# Reading a nanobody's interface with a Fibrobacter protein

The target is a cysteine-rich secretory protein family protein from Fibrobacter, possibly a single domain of it: MEPLTLAPEEKQTCTDKQAGDDLAENKAHGHFGACGEGAQNSGPNFNTSWRKTAIEVSDAYLKMMWEDEKALVTSGERDPNKDEDYSYIGHYLNMKGNYKTVACGITLSEDGKKGWFNVNFFRK

The starting binder is a 115-residue nanobody: EVQLVESGGGLVQAGESLRLSCAASGSSGYLFGMGWYRQPPGKQREGVAAILGLRSLDYAESVKGRFAISKANAKNTVYLQMNSLRPEDTAVYYCKVQNEVGEYWGQGTQVTVSS

The target site combines a helical surface (including Tyr61, Met64, Asp68, Tyr88 and His91), strand residues such as Pro44 and Asn45, and loop residues such as His29 and Trp50. The binder meets it mainly through its three variable loops, CDR1, CDR2 and CDR3. Numbering runs sequentially along each chain, without an antibody scheme.

All structures and outcomes here are computed, so every binding effect is a prediction rather than a measurement. Each round makes replacements in the parent, the best binder so far, and only an improvement is carried forward.

## Round 1: Gly29 to Ala, Phe32 to Tyr, Arg55 to Asp

Problem: After these replacements, does predicted binding go down?

Solution: Yes, it goes down. In the parent, CDR1's Gly29 grazes target Ser87 and Tyr88, Phe32 rests on target Met64 and His91, and CDR2's Arg55 forms a salt bridge with target Asp68. The variant has no reliable pose, so its contacts cannot explain the loss.

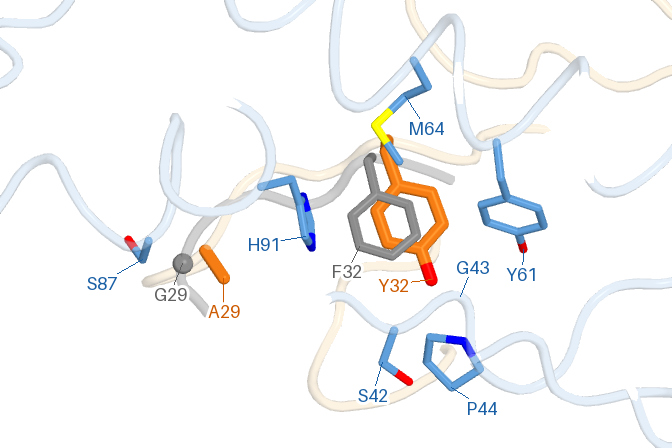
Phe32 to Tyr and Gly29 to Ala near target Met64, Ser87 and His91, with old side chains gray, new ones orange and target residues blue. Throughout, dashed lines are the polar contacts of just the one model drawn; the text follows the consensus of the predictions, so the two can differ.

## Round 2: Phe32 to Tyr, Arg55 to Asp, Glu100 to Asp

Problem: If we make these replacements, do we lose predicted affinity?

Solution: No, we gain it, and this becomes the parent. Tyr32 keeps the aromatic packing on target Met64 and His91. Asp55 pairs with target Lys63, although it sits near the like-charged Asp68. In CDR3, the shorter Asp100 keeps hydrogen bonds to target His29 and His91 but gives up Ser42. Binder Gln98 loses its bond to target Tyr61.

Round 1 shares two of these replacements, so the difference lies in keeping Gly29, introducing Asp100, or both.

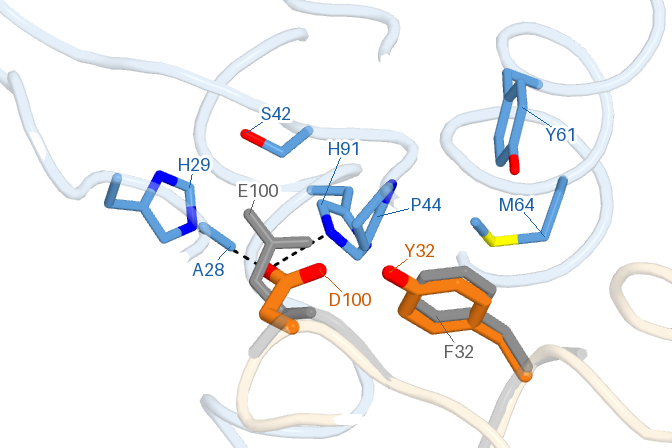
Glu100 to Asp and Phe32 to Tyr near target His29, Met64 and His91.

## Round 3: Leu52 to Arg, Glu103 to Val

Problem: Will this pair let the binder engage the target more strongly?

Solution: No, far less strongly, by prediction. CDR2's Leu52 lies against target Ala60, Tyr61 and Met64, while CDR3's Glu103 only brushes target Asn45. No dependable pose emerges, but a charged arginine plausibly suits that hydrophobic patch poorly.

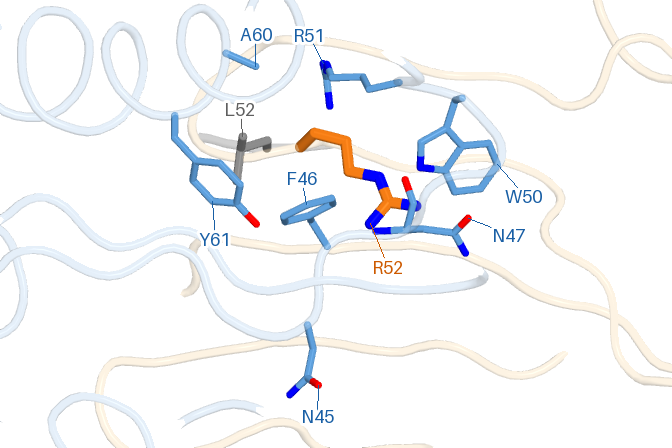
Leu52 to Arg, overlaid on the parent's pose, near target Trp50, Ala60 and Tyr61.

## Round 4: Ala50 to Val, Gly53 to Ser, Tyr59 to Trp

Problem: Gain, loss or no change from these CDR2 replacements?

Solution: A large predicted loss. Binder Ala50 sits against target Trp50, which Tyr59 also grazes, and Gly53 lightly touches target Met64 and Asp68. All three grow, so crowding is possible, though the variant's placement is too uncertain to show it.

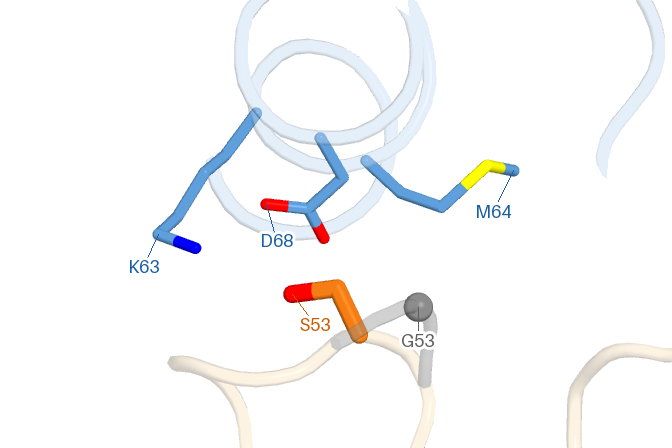
Gly53 to Ser, overlaid on the parent's pose, near target Lys63, Met64 and Asp68.

## Round 5: Gly29 to Pro, Gly53 to Pro, Tyr59 to Phe

Problem: Are these replacements likely to harm binding?

Solution: Yes, they are predicted to be very harmful. All three parent residues touch the target only lightly, and the variant cannot be placed reliably. Glycine allows backbone shapes that proline forbids, so CDR1 or CDR2 may be distorted.

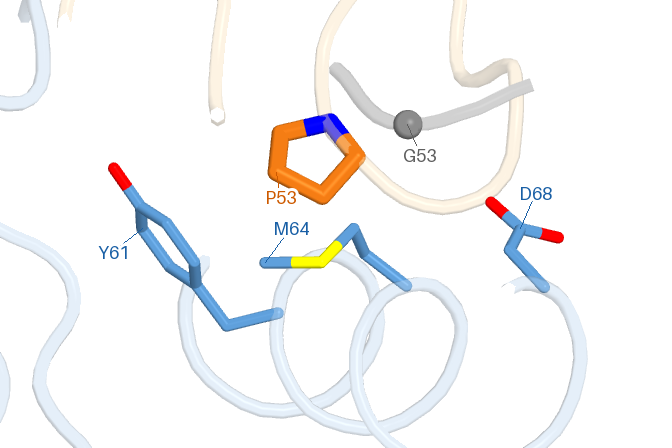
Gly53 to Pro, overlaid on the parent's pose, near target Tyr61, Met64 and Asp68.

## Round 6: Gly29 to Glu, Tyr32 to Asp, Leu52 to Ile

Problem: Does predicted binding fall after these replacements?

Solution: Yes, it falls sharply, leaving no trustworthy pose. Asp32 substitutes a small charged group for the ring that covers target Met64 and His91. Glu29 adds another charge and Ile52 reshapes a hydrophobic contact, so any of them could contribute.

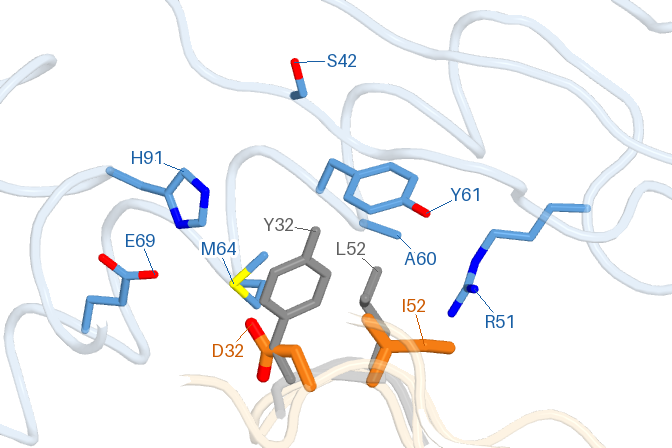
Leu52 to Ile and Tyr32 to Asp, overlaid on the parent's pose, near target Tyr61, Met64 and His91.

## Round 7: Leu54 to Arg, Gly102 to Asp

Problem: Does this pair cost us predicted affinity?

Solution: No, we gain affinity in the model, and both carry forward. CDR2's Arg54 keeps leucine's backbone hydrogen bond and packing with target Asp68, and its positive charge may suit that acidic neighbor. Binder Asp55 is no longer close to Asp68, and binder Asp58 switches its salt bridge from target Arg51 to Lys52. CDR3 position 102 makes no steady contact before or after.

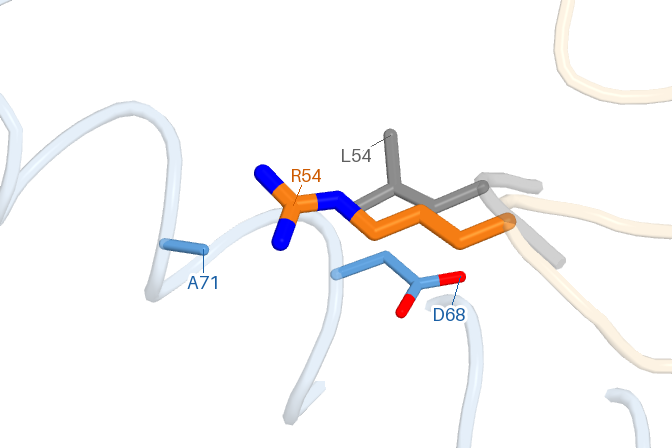
Leu54 to Arg beside target Asp68 and Ala71.

## Round 8: Tyr32 to Thr, Asp58 to Tyr

Problem: Will these replacements strengthen the binder's hold?

Solution: No, the predicted hold is much weaker. Thr32 lacks the ring that meets target Met64 and His91, and CDR2's Tyr58 cannot keep aspartate's salt bridge to target Lys52. Either could matter, and no reliable pose distinguishes them.

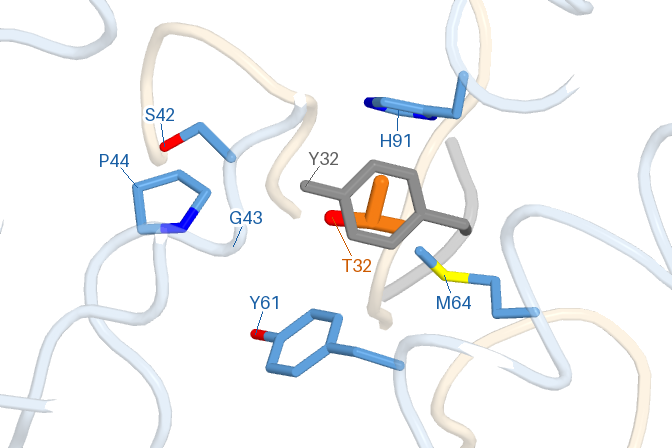
Tyr32 to Thr near target Tyr61, Met64 and His91.

## Round 9: Ser56 to Asn, Asp100 to Glu

Problem: Gain, loss or no change from this pair?

Solution: A predicted loss. CDR2's Asn56 packs on target Ala60, which serine only grazes. Asp100 contacts just target His91 in this parent, whereas Glu100 also reaches His29, Ser42 and Pro44. The contacts do not explain the result: more of them need not mean a better design.

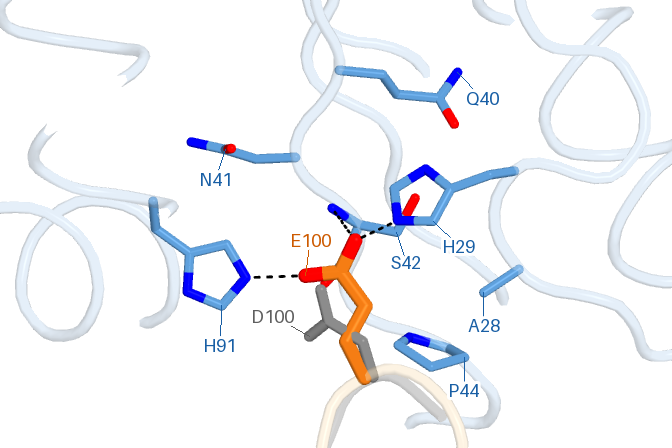
Asp100 to Glu near target His29, Ser42, Pro44 and His91.

## Round 10: Asp55 to Gln, Asp100 to Phe

Problem: Is this pair likely to harm binding?

Solution: Yes, the modelled harm is large. Neutral Gln55 cannot form the salt bridge to target Lys63, and Phe100's ring cannot replace the hydrogen bond to target His91. Both are plausible causes, though the pose is unresolved.

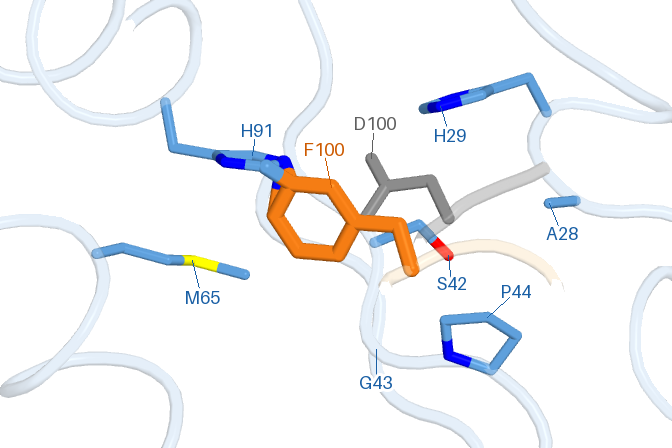
Asp100 to Phe near target His29, Pro44 and His91.

## Round 11: Asn99 to Thr, Asp100 to Ser

Problem: After these CDR3 replacements, does predicted binding go down?

Solution: Yes, steeply, and no clear pose remains. The parent's Asn99 merely brushes target Pro44, while Asp100 bonds to target His91. Serine is polar but may be too short, or lack the charge, to take over.

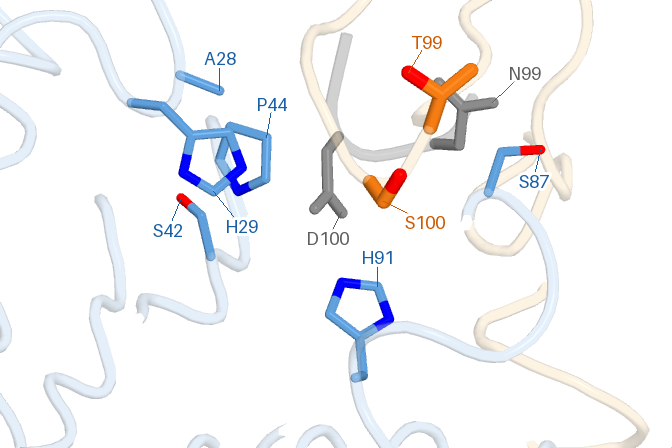
Asp100 to Ser and Asn99 to Thr near target His29, Pro44 and His91.

## Round 12: Tyr30 to Arg, Leu52 to Thr

Problem: If we make this pair, do we lose predicted affinity?

Solution: Yes, it falls a long way. CDR1's Tyr30 packs on target Glu69 and Tyr88 and makes a backbone hydrogen bond with Ser87. Arginine removes its ring, while threonine offers the hydrophobic patch less surface than Leu52. Lost packing is a reasonable inference, without a reliable pose to confirm it.

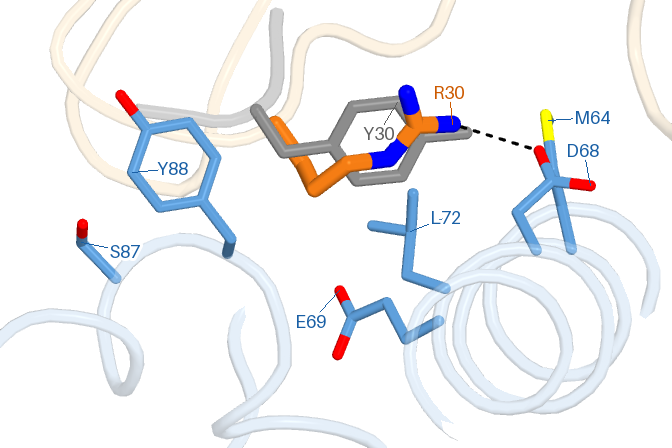
Tyr30 to Arg near target Glu69, Leu72, Ser87 and Tyr88.

## Round 13: Ser27 to Gln, Val101 to Gln

Problem: Will these glutamines let the binder engage more strongly?

Solution: Yes, more strongly by prediction, and both enter the parent. CDR1's Gln27 grazes target Tyr88 just as serine does. CDR3's Gln101 brushes target His29, where valine has no steady contact. Such light contacts do not explain the gain.

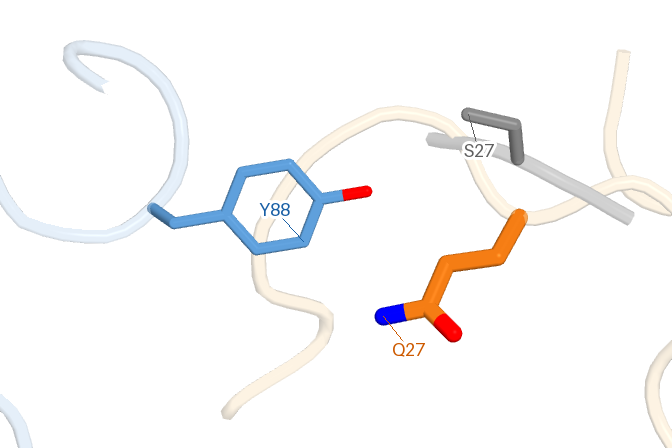
Ser27 to Gln beside target Tyr88.

## Round 14: Gly53 to Tyr, Tyr59 to Phe, Asp100 to Glu

Problem: Gain, loss or no change from these replacements?

Solution: A large predicted loss, with no settled pose. Tyr53 may crowd target Met64 and Asp68, consistent with the other Gly53 variants. However, Phe59 also drops a hydroxyl, and Glu100 lengthens the side chain bonding to target His29 and His91.

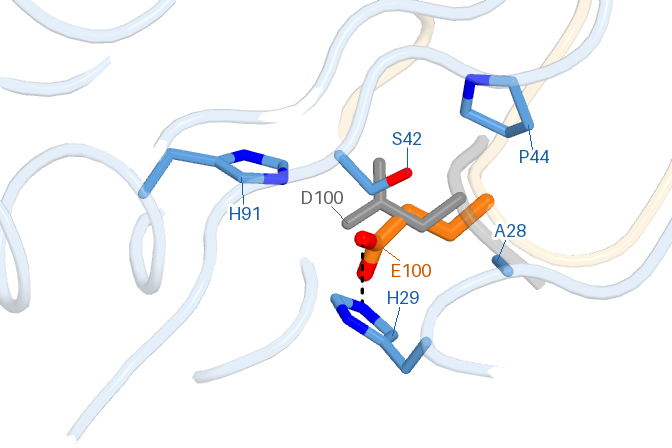
Asp100 to Glu near target His29, Ser42 and His91.

## Round 15: Gln27 to Ser, Gly33 to Asp, Leu57 to Thr

Problem: Are these replacements likely to be harmful?

Solution: No, they are predicted to help, and all carry forward. Ser27 still grazes target Tyr88, CDR1's Asp33 now brushes target Tyr61, and CDR2 position 57 remains without steady contact.

The benefit may be indirect. Binder Ser28 gains a backbone hydrogen bond to target Ser87, Tyr30 reaches target Leu72, and Lys96 bonds to the backbone of target Asn45. Asp100 loses its packing on target His91 but keeps its hydrogen bonds.

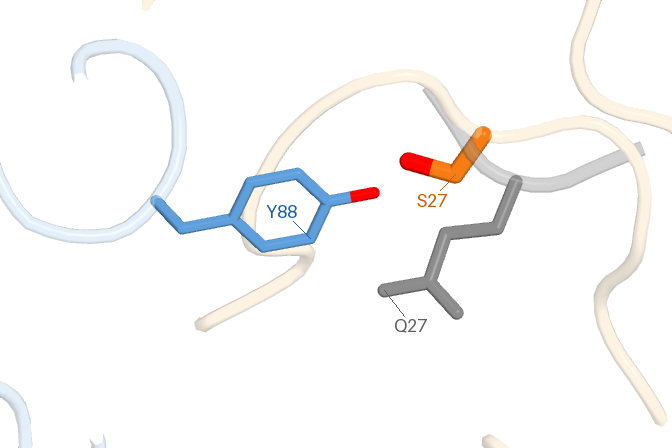
Gln27 to Ser beside target Tyr88.

## Round 16: Tyr32 to Ser, Leu52 to Ile

Problem: Does predicted binding drop with this pair?

Solution: Yes, it drops greatly. Ser32 touches target Tyr61 and Met64 but loses His91, and Ile52 keeps target Ala60 and Tyr61 but loses Met64. Binder Ser28 also loses its bond to target Ser87. A new salt bridge from binder Asp33 to target Arg51 apparently cannot compensate, suggesting that side-chain shape matters here.

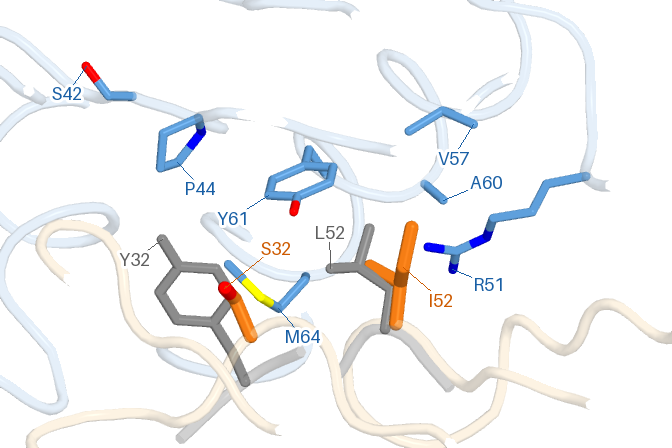
Leu52 to Ile and Tyr32 to Ser near target Ala60, Tyr61 and Met64.

## Round 17: Ser28 to Thr, Tyr32 to Ile, Asp100 to Glu

Problem: Do we give up predicted affinity with these replacements?

Solution: Yes, a great deal. Thr28 loses the backbone bond to target Ser87. Ile32 packs on target Tyr61 and Met64, and Glu100 bonds to target His29, but neither retains His91. Binder Leu52 also slips off target Met64. Hydrophobicity alone seems insufficient at position 32, although its effect is not isolated.

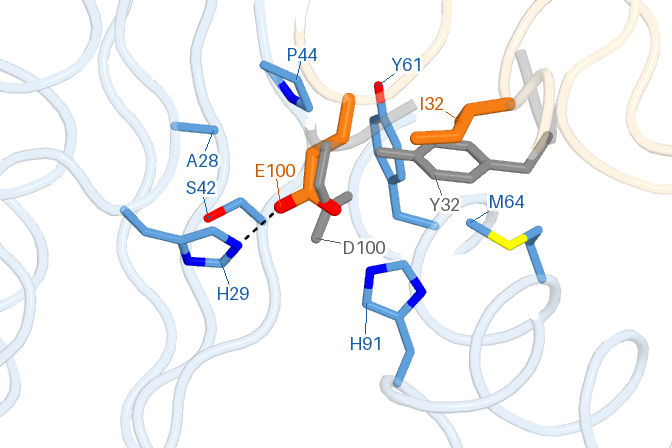
Asp100 to Glu and Tyr32 to Ile near target His29, Met64 and His91.

## Round 18: Gly29 to Glu, Leu52 to Glu, Tyr59 to Phe

Problem: Will these replacements make the binder engage more strongly?

Solution: No, predicted engagement is far weaker, and the pose is uncertain. Glu52 would bring charge to target Ala60, Tyr61 and Met64, probably an unfavorable match. The changes at lightly contacting positions 29 and 59 may contribute too.

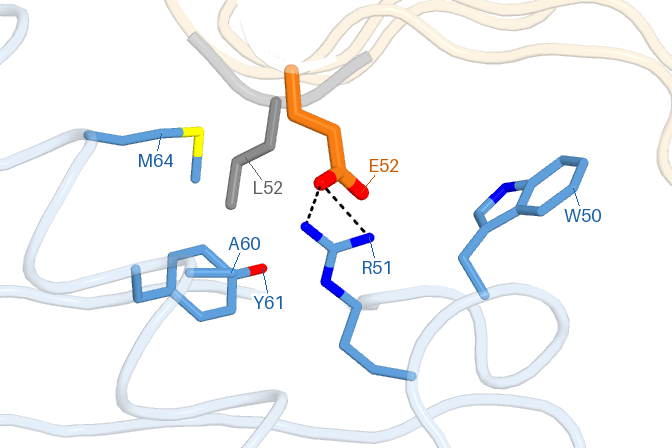
Leu52 to Glu near target Ala60, Tyr61 and Met64.

## The resulting design

The best design comes from round 15: EVQLVESGGGLVQAGESLRLSCAASGSSGYLYDMGWYRQPPGKQREGVAAILGRDSTDYAESVKGRFAISKANAKNTVYLQMNSLRPEDTAVYYCKVQNDQDEYWGQGTQVTVSS

It carries Tyr32, Asp33, Arg54, Asp55, Thr57, Asp100, Gln101 and Asp102. It is predicted to bind far better than the start, with a confidently modelled interface.

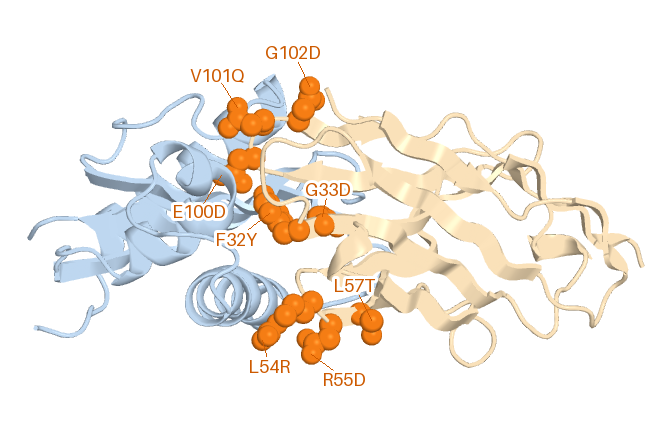
The final complex, with the target pale blue, the binder pale orange and side chains differing from the start as orange spheres.

## What this target wants

Replacements always come in groups, so these preferences are inferred from patterns.

The predictions favor a packed core: binder Leu52 on target Ala60, Tyr61 and Met64, an aromatic residue at binder position 32 against target Met64 and His91, and binder Tyr30 against target Glu69, Leu72 and Tyr88. Binder Ala50 and Asp58 rest on target Trp50.

Around that core, they favor complementary polar groups. In the final model, binder Arg54 forms a salt bridge with target Asp68, and Asp55 pairs with target Lys63 despite lying near Asp68. Binder Asp100 bonds to target His29 and His91, while Lys96, Gln98 and Glu103 bond to target Asn45. Binder Ser28 and Tyr30 hold target Ser87 through backbone bonds.

The predictions argue against charged or beta-branched residues at binder position 52, losing the rings at 30 or 32, and exchanging Asp100 for Glu, Ser or Phe. Every variant that replaces Gly29, Gly53 or Tyr59 also fares worse, so a light contact should not be taken as freedom to change a residue.